Editing a nanobody against a Staphylococcus PTS EIIA type-2 domain-containing protein

Target sequence: MSHLFSKESVFVSNATSKEEVFAEVSEALIKSGVVKENFLEHVLEREKNYPTAISLANISKAYPNVAIPHTEPEFVNNTKIVPVKLTNSLVFQNMSSPHKDITVDFLFVILNADKASQVHLLSDLVAFFETQDKDALAEFFTLTDTDAIYDYLQANFKF

Starting nanobody, numbered sequentially along the chain: EVQLVESGGGLVQPGGSLRLSCAASGRIDRDYVMAWFRQAPGQEREFVAGILLVLNVTLYADSVRGRFTNSRDNSKNTLYLQMNSLRAEDTAVYYCAAVGPGFYYISPKPSDYDYWGQGTLVTVSS

Folding the sequences together gives this model.
């Protein structure tokens, strides 16, 4: 059931800025045909104008802050969620207070290719955060092996 | 089909308070964004406040931050706007709006919202 994740679209990044990690991930997604050639410029522009970083502390204080970068469906070829572990905490702007900085340790890039259908990608992801064993998911956020990240999601994301 | 009905508008003196309600009928679930907009005579609709339901994240226009509070009560289908320290420039018709599913951003642009209520008038006058 978890066709939203693929082994080739899971990343661990040593980037030191959000622009660097967006470029790194976008280059890989363009090469694999998951997104269109102009994806990077549009996801950067959207993140600048509409920041996506959030705290998960209301679910568990053990969870890191995350960002959920995304852009319009016209720049996406395949519907996917792309996990990106950050080995350096990166500064993003807070979704609920865009003038305030927040550091994140993990990204979930939300790729929706379908303009016309009801797509529940974000609510399914949040339900996953809410329903997992909290110790196990906190440990998941510390993984730095792309196969381990993929395996956990494939086994436990049941939406 | 989502239908939105605002209530709670009225006449209030400067410094006063009002609580607006937006009752949603039909299916609004966690995959929706709901927002308040307002329109003064001769002006375009302007963003006031919004909430991304799945994350319970709120965003406020700078002009109302600290004075207005978005909230949901025990009902997932009713959005409230508590308006405190009201000023003459808050006089407007207030609209509830919604968009979803699959729209994951609290947008300040009226054109991004698919569903609109009829509006409720707030007048702040001495």

All structures and binding outcomes here are computed predictions, not measurements.

Suppose someone swaps in D31N+L52K. Is that an upgrade for binding? No, it is a large predicted downgrade. In the starting binder, Asp31 hydrogen-bonds to the target's His120 and Ser123, while Leu52 rests against the target's Met95. The variant cannot be placed reliably on the target, so its contacts are unknown. Removing a charge from a polar site and adding one beside methionine could both hurt. The starting design remains the reference, the best so far and the base for the next round.

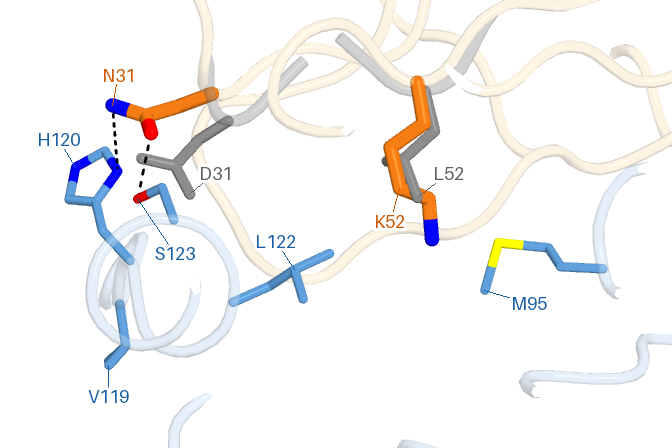
D31N+L52K near target Met95, His120 and Ser123, with old side chains gray, new ones orange and target residues blue. Here and below, any dashes link polar atoms that lie close in one sampled model; the discussion ignores those that don't recur across predictions.

Does L55T+V57G+Y104N+Y105I make a better or a worse binder? A worse one, as modelled. Thr55 and Gly57 only graze the target patch of Ile54, Met95, Ser96 and Val126 that their predecessors cover. Asn104 keeps the target's Leu122 but loses its His70 and Ile110. Ile105 moves from target Tyr50 to Arg46 and the His70 loop. Lost hydrophobic packing probably outweighs the gains, and the reference stands.

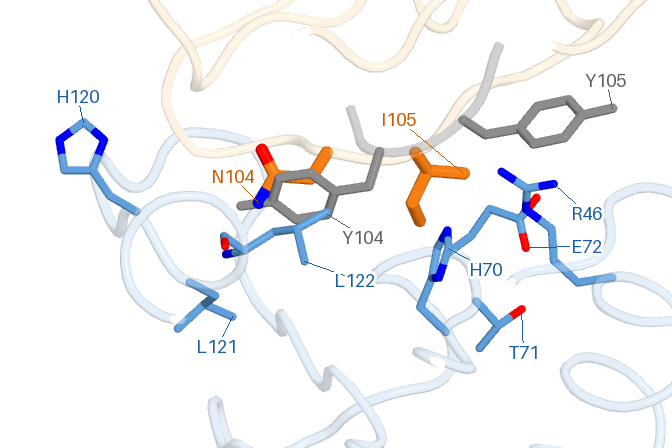
Y104N+Y105I with target Arg46, His70, Glu72 and Leu122.

Does the D31E+V54F variant bind more tightly or more loosely than the reference? Far more loosely, by prediction. The binder's Val54 normally nestles against Leu122, Ser123 and Val126 on a target helix, close to where its Asp31 bonds. No dependable complex emerges for the variant. Both replacements are larger, so crowding is plausible, and neither is kept.

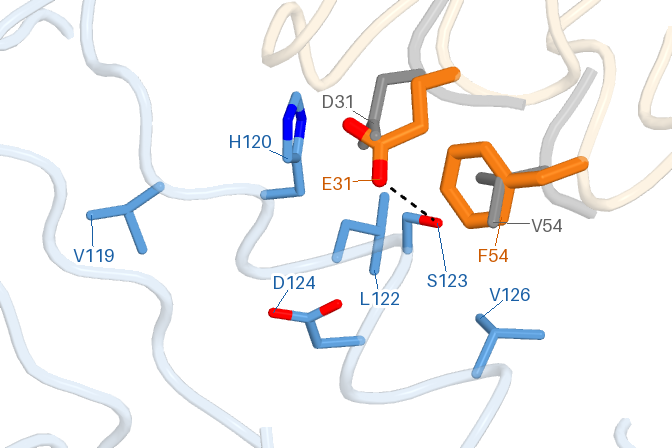
D31E+V54F with target His120, Leu122, Ser123 and Val126.

Is R30S+D31L+F103L+Y104G an upgrade? No, it is a steep computed downgrade. The binder gives up Arg30's salt bridge to target Glu130, along with Asp31's hydrogen bonds, which a leucine side chain cannot make. Without a ring, Gly104 hardly reaches target His70 and Leu122. Leu103 does find target Arg46 and His70, where the phenylalanine has no stable partner, but this seems too little compensation. The set is dropped.

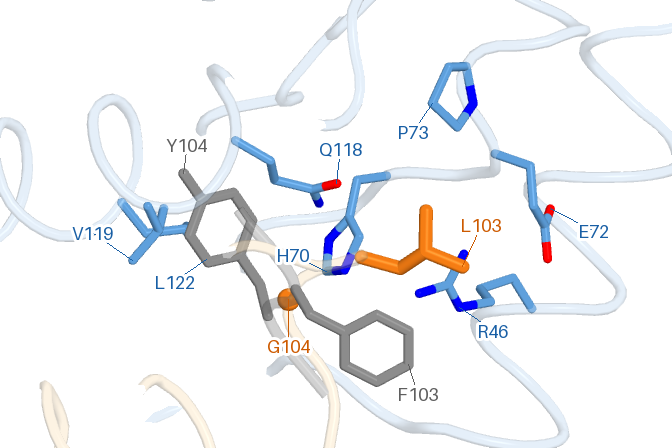
F103L+Y104G with target Arg46, His70 and Leu122.

Does L52D+L55I leave binding unchanged? No, predicted binding falls sharply. The binder's Asp52 loses touch with target Met95, and its Ile55 trades target Ile54 and Val126 for Met95 and Leu122. A carboxylate is costly to bury among such oily side chains, making Asp52 the likelier cause, though the edits are not separated. The reference is unchanged.

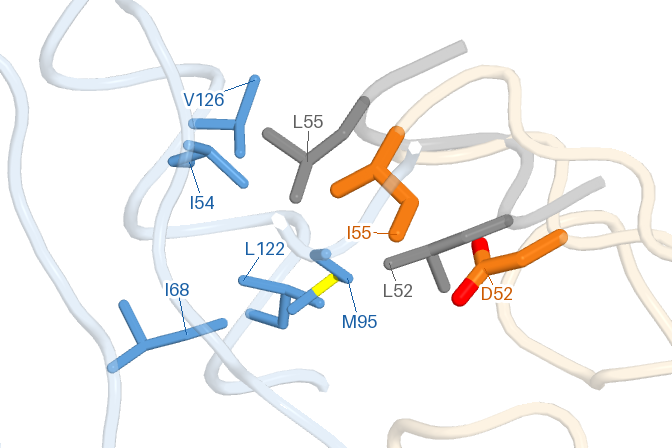
L52D+L55I with target Ile54, Met95, Leu122 and Val126.

Suppose G102Y+F103L goes into CDR3, the third binding loop. Is that an upgrade? Yes, a large predicted upgrade. Gly102 merely brushes target Val119, whereas Tyr102 lies against target Pro73, Asn112 and Lys115. Leu103 adds contact with target Glu72, and the binder's Asp29 gains a hydrogen bond to target His120. A tyrosine ring offers a broad face to proline and to lysine's carbon chain, which may explain the gain, although the credit belongs to the pair. This becomes the reference.

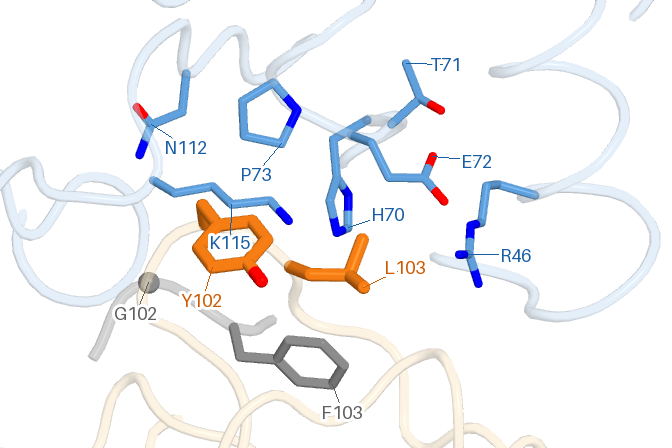
G102Y+F103L with target Glu72, Pro73, Asn112 and Lys115.

Does P108Y turn this into a better or a worse binder? A better binder, the model says. Both the old proline and the new tyrosine in CDR3 lean on target Tyr50, but the larger aromatic ring probably makes a fuller partner. A salt bridge also appears between binder Asp114 and target Lys115. The edit is carried forward.

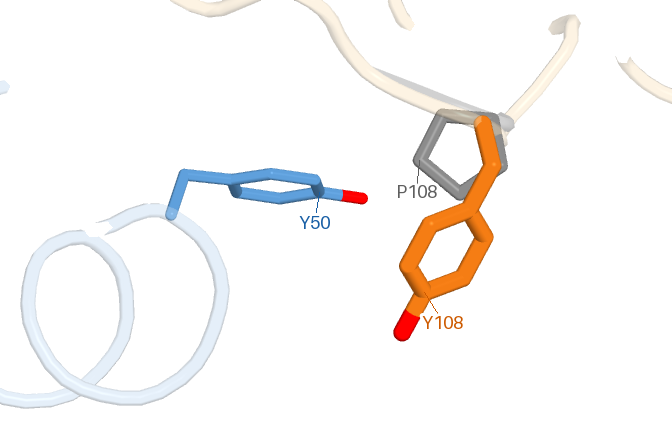
P108Y with target Tyr50.

Is binding tighter or looser with D29S+Y105F+Y108L+D114A? It is expected to be much looser. The binder's Tyr105 sits among target Arg46, Tyr50, Thr52 and His70, hydrogen-bonding to the His70 backbone; Phe105 retains only Arg46 and Tyr50. Ser29 loses the bond to target His120, Leu108 scarcely meets target Tyr50, and Ala114 cannot pair with target Lys115. The losses are too scattered to blame any one, and the reference holds.

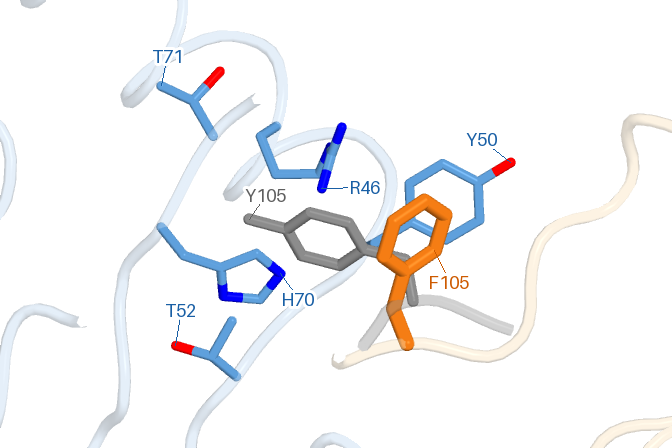
Y105F with target Arg46, Tyr50, Thr52 and His70.

Is D29M+P101K+Y105R+K109N an upgrade? No, it is a major modelled downgrade. The binder's Arg105 forms a salt bridge with target Glu72, but lets go of target Thr52 and His70 and brings positive charge close to target Arg46. Met29 touches target His120 without the former hydrogen bond, while Lys101 and Asn109 lose what were only glancing contacts. Charge repulsion may contribute. None of these edits stays.

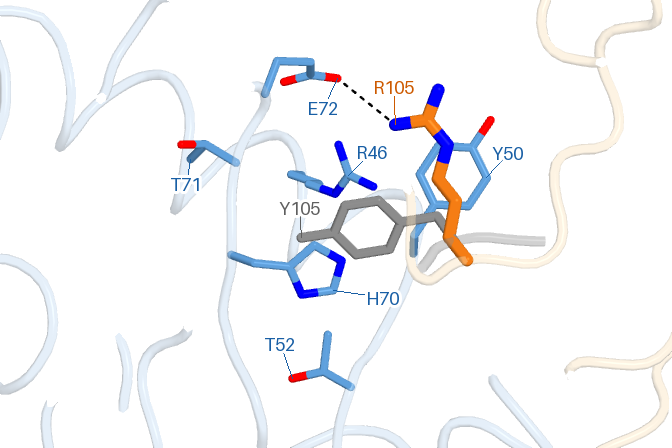
Y105R with target Arg46, Tyr50, His70 and Glu72.

Does Y102I+Y105V leave binding unchanged? No, computed binding drops a long way. The binder's Ile102 still meets target Pro73 and Lys115, but Val105 holds only target Tyr50, falling short of Arg46, Thr52 and His70. Replacing both rings with smaller branched side chains probably leaves too little surface covered. The reference keeps its tyrosines.

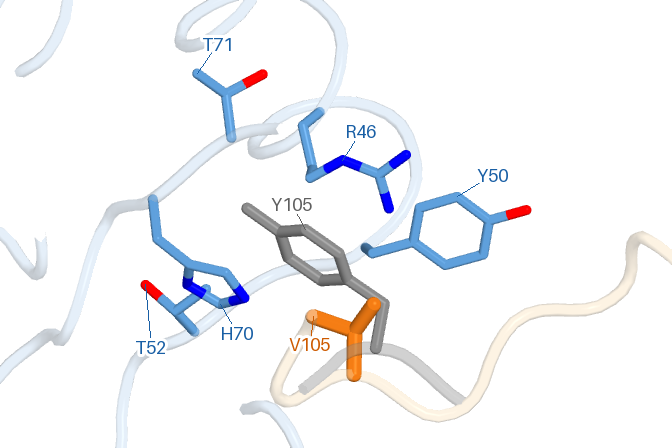
Y105V with target Arg46, Tyr50, Thr52 and His70.

Suppose R27S+L52I is swapped in. Is that an upgrade? No, the prediction is more of a wash. The binder's Arg27 only skims target Gln118, so serine has little to lose. At binder position 52, a faint contact with target Leu122 gives way to packing against Met95. Isoleucine preserves leucine's size and oiliness, which presumably makes it tolerable. The reference stays as it is.

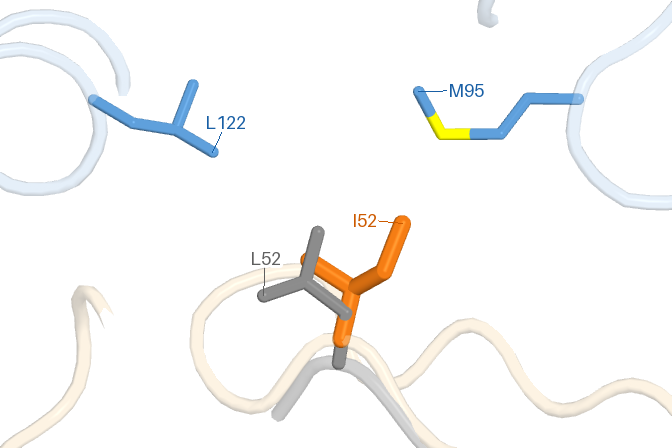
L52I with target Met95 and Leu122.

Does K109S yield a better or a worse binder? Neither; predicted binding stays comparable. Lysine and serine alike sit at the fringe of target Tyr50, suggesting that this CDR3 side chain contributes little. A new backbone hydrogen bond from binder Tyr108 to that tyrosine brings no evident benefit, and the edit is not adopted.

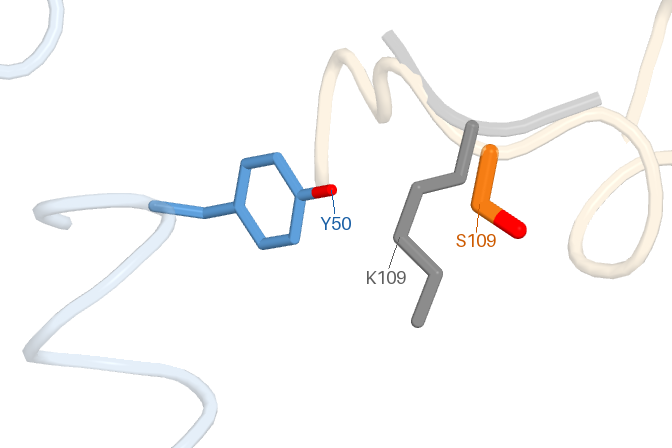
K109S with target Tyr50.

Does the L52Y variant hold the target more tightly or more loosely? Much more loosely, as modelled. Tyr52 presses on target Leu122, which the leucine only grazes, yet CDR3 suffers: the binder's Tyr104 and Tyr105 lose their hydrogen bonds to target His70, and Tyr105 leaves target Thr52. The bulky ring seems to shift how the binder sits, so a local gain costs contacts elsewhere. Leu52 is retained.

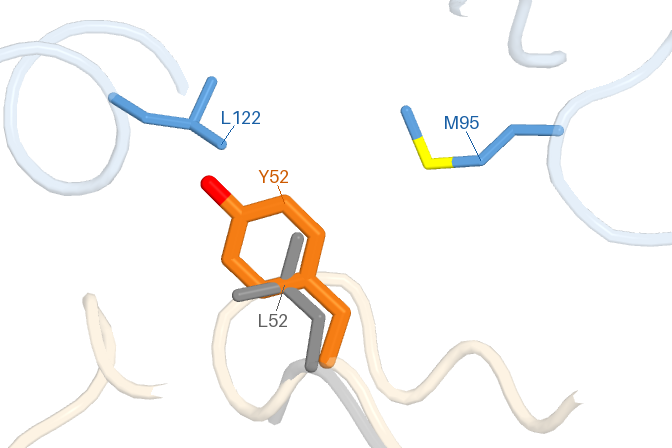
L52Y with target Met95 and Leu122.

Is V57A+D112E an upgrade? No, a heavy downgrade is predicted. The binder's Ala57 hardly reaches target Met95 and Ser96, which valine covers. Its Glu112, like the aspartate, pairs with target Arg46 while lying near the like-charged Glu72. Binder Leu55 also loses target Leu122, and the salt bridge to target Lys115 disappears. Thinner packing is a reasonable explanation, though the longer acid may matter too. Both edits are discarded.

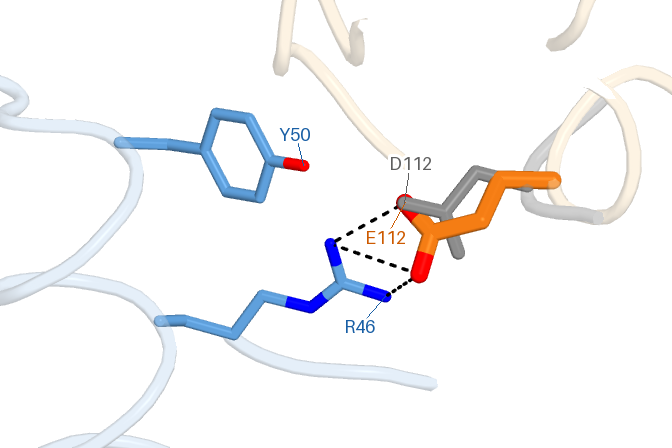
D112E with target Arg46 and Tyr50.

Does V54L+V99I+Y105I+K109L leave binding unchanged? No, predicted binding goes up. The binder's Leu54 meets the same target residues as valine, Leu122, Ser123 and Val126, perhaps filling the space better. Ile99 has no stable target contact, and Leu109 stays peripheral. Ile105 keeps target Arg46 and Tyr50 but gives up Thr52 and His70, so the tyrosine's hydrogen bond is dispensable here. At target His120, binder Asp31 takes over hydrogen bonding from Asp29, and Pro101 moves into contact. These contacts do not clearly explain the gain, and the edits enter the reference together.

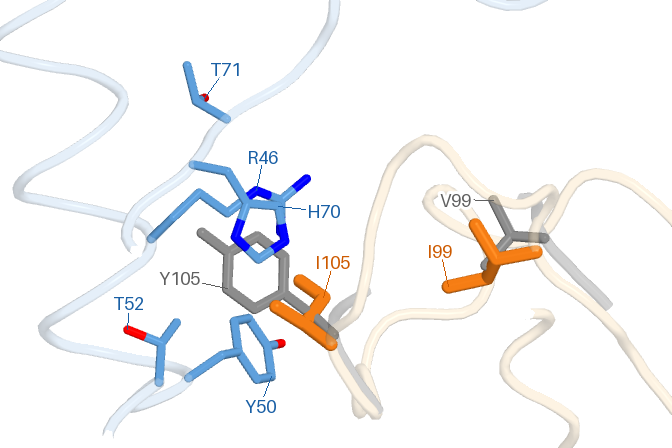
V99I+Y105I with target Arg46, Tyr50, Thr52 and His70.

The best design overall carries V54L+V99I+G102Y+F103L+Y105I+P108Y+K109L. Its interface is modelled with confidence, and it is predicted to bind far better than the start.

Final sequence: EVQLVESGGGLVQPGGSLRLSCAASGRIDRDYVMAWFRQAPGQEREFVAGILLLLNVTLYADSVRGRFTNSRDNSKNTLYLQMNSLRAEDTAVYYCAAIGPYLYIISYLPSDYDYWGQGTLVTVSS

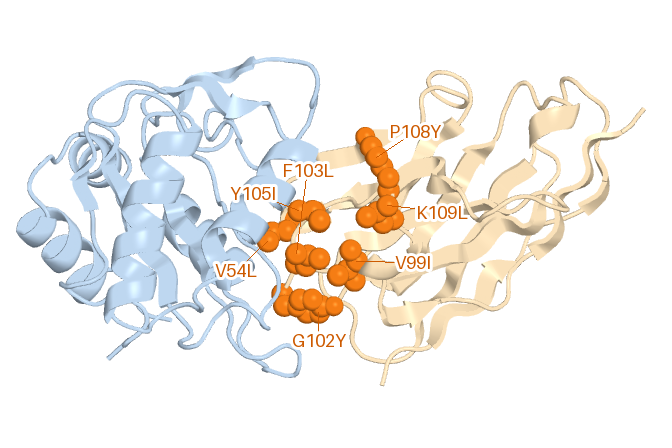
The whole final complex, with the target pale blue, the binder pale orange and side chains that differ from the start as orange spheres.

What does this target want from a binder? The predictions favor medium-sized hydrophobic side chains in CDR2: leucine or isoleucine at 52, leucine at 54 and 55, and valine at 57, facing the target's Met95 and the helix bearing Leu122 and Val126. Tyrosine at 52 is harmful by itself, and designs with a charge there or a smaller residue at 57 also fare poorly. In CDR1 they favor keeping Asp31 beside target His120 and Ser123, though it is only ever replaced alongside other edits.

In CDR3 they favor Tyr102 with Leu103 near target Pro73 and Lys115, Tyr104 against target His70 and Leu122, Tyr108 on target Tyr50, and Asp112 paired with target Arg46. Binder position 105 accepts tyrosine or isoleucine spanning target Arg46 and Tyr50, whereas phenylalanine, valine and arginine appear only in losing combinations. Position 109 is forgiving. The changes to avoid, on these predictions, are stripping the rings from 102, 104 or 108 and putting charge or aromatic bulk into the hydrophobic CDR2 patch.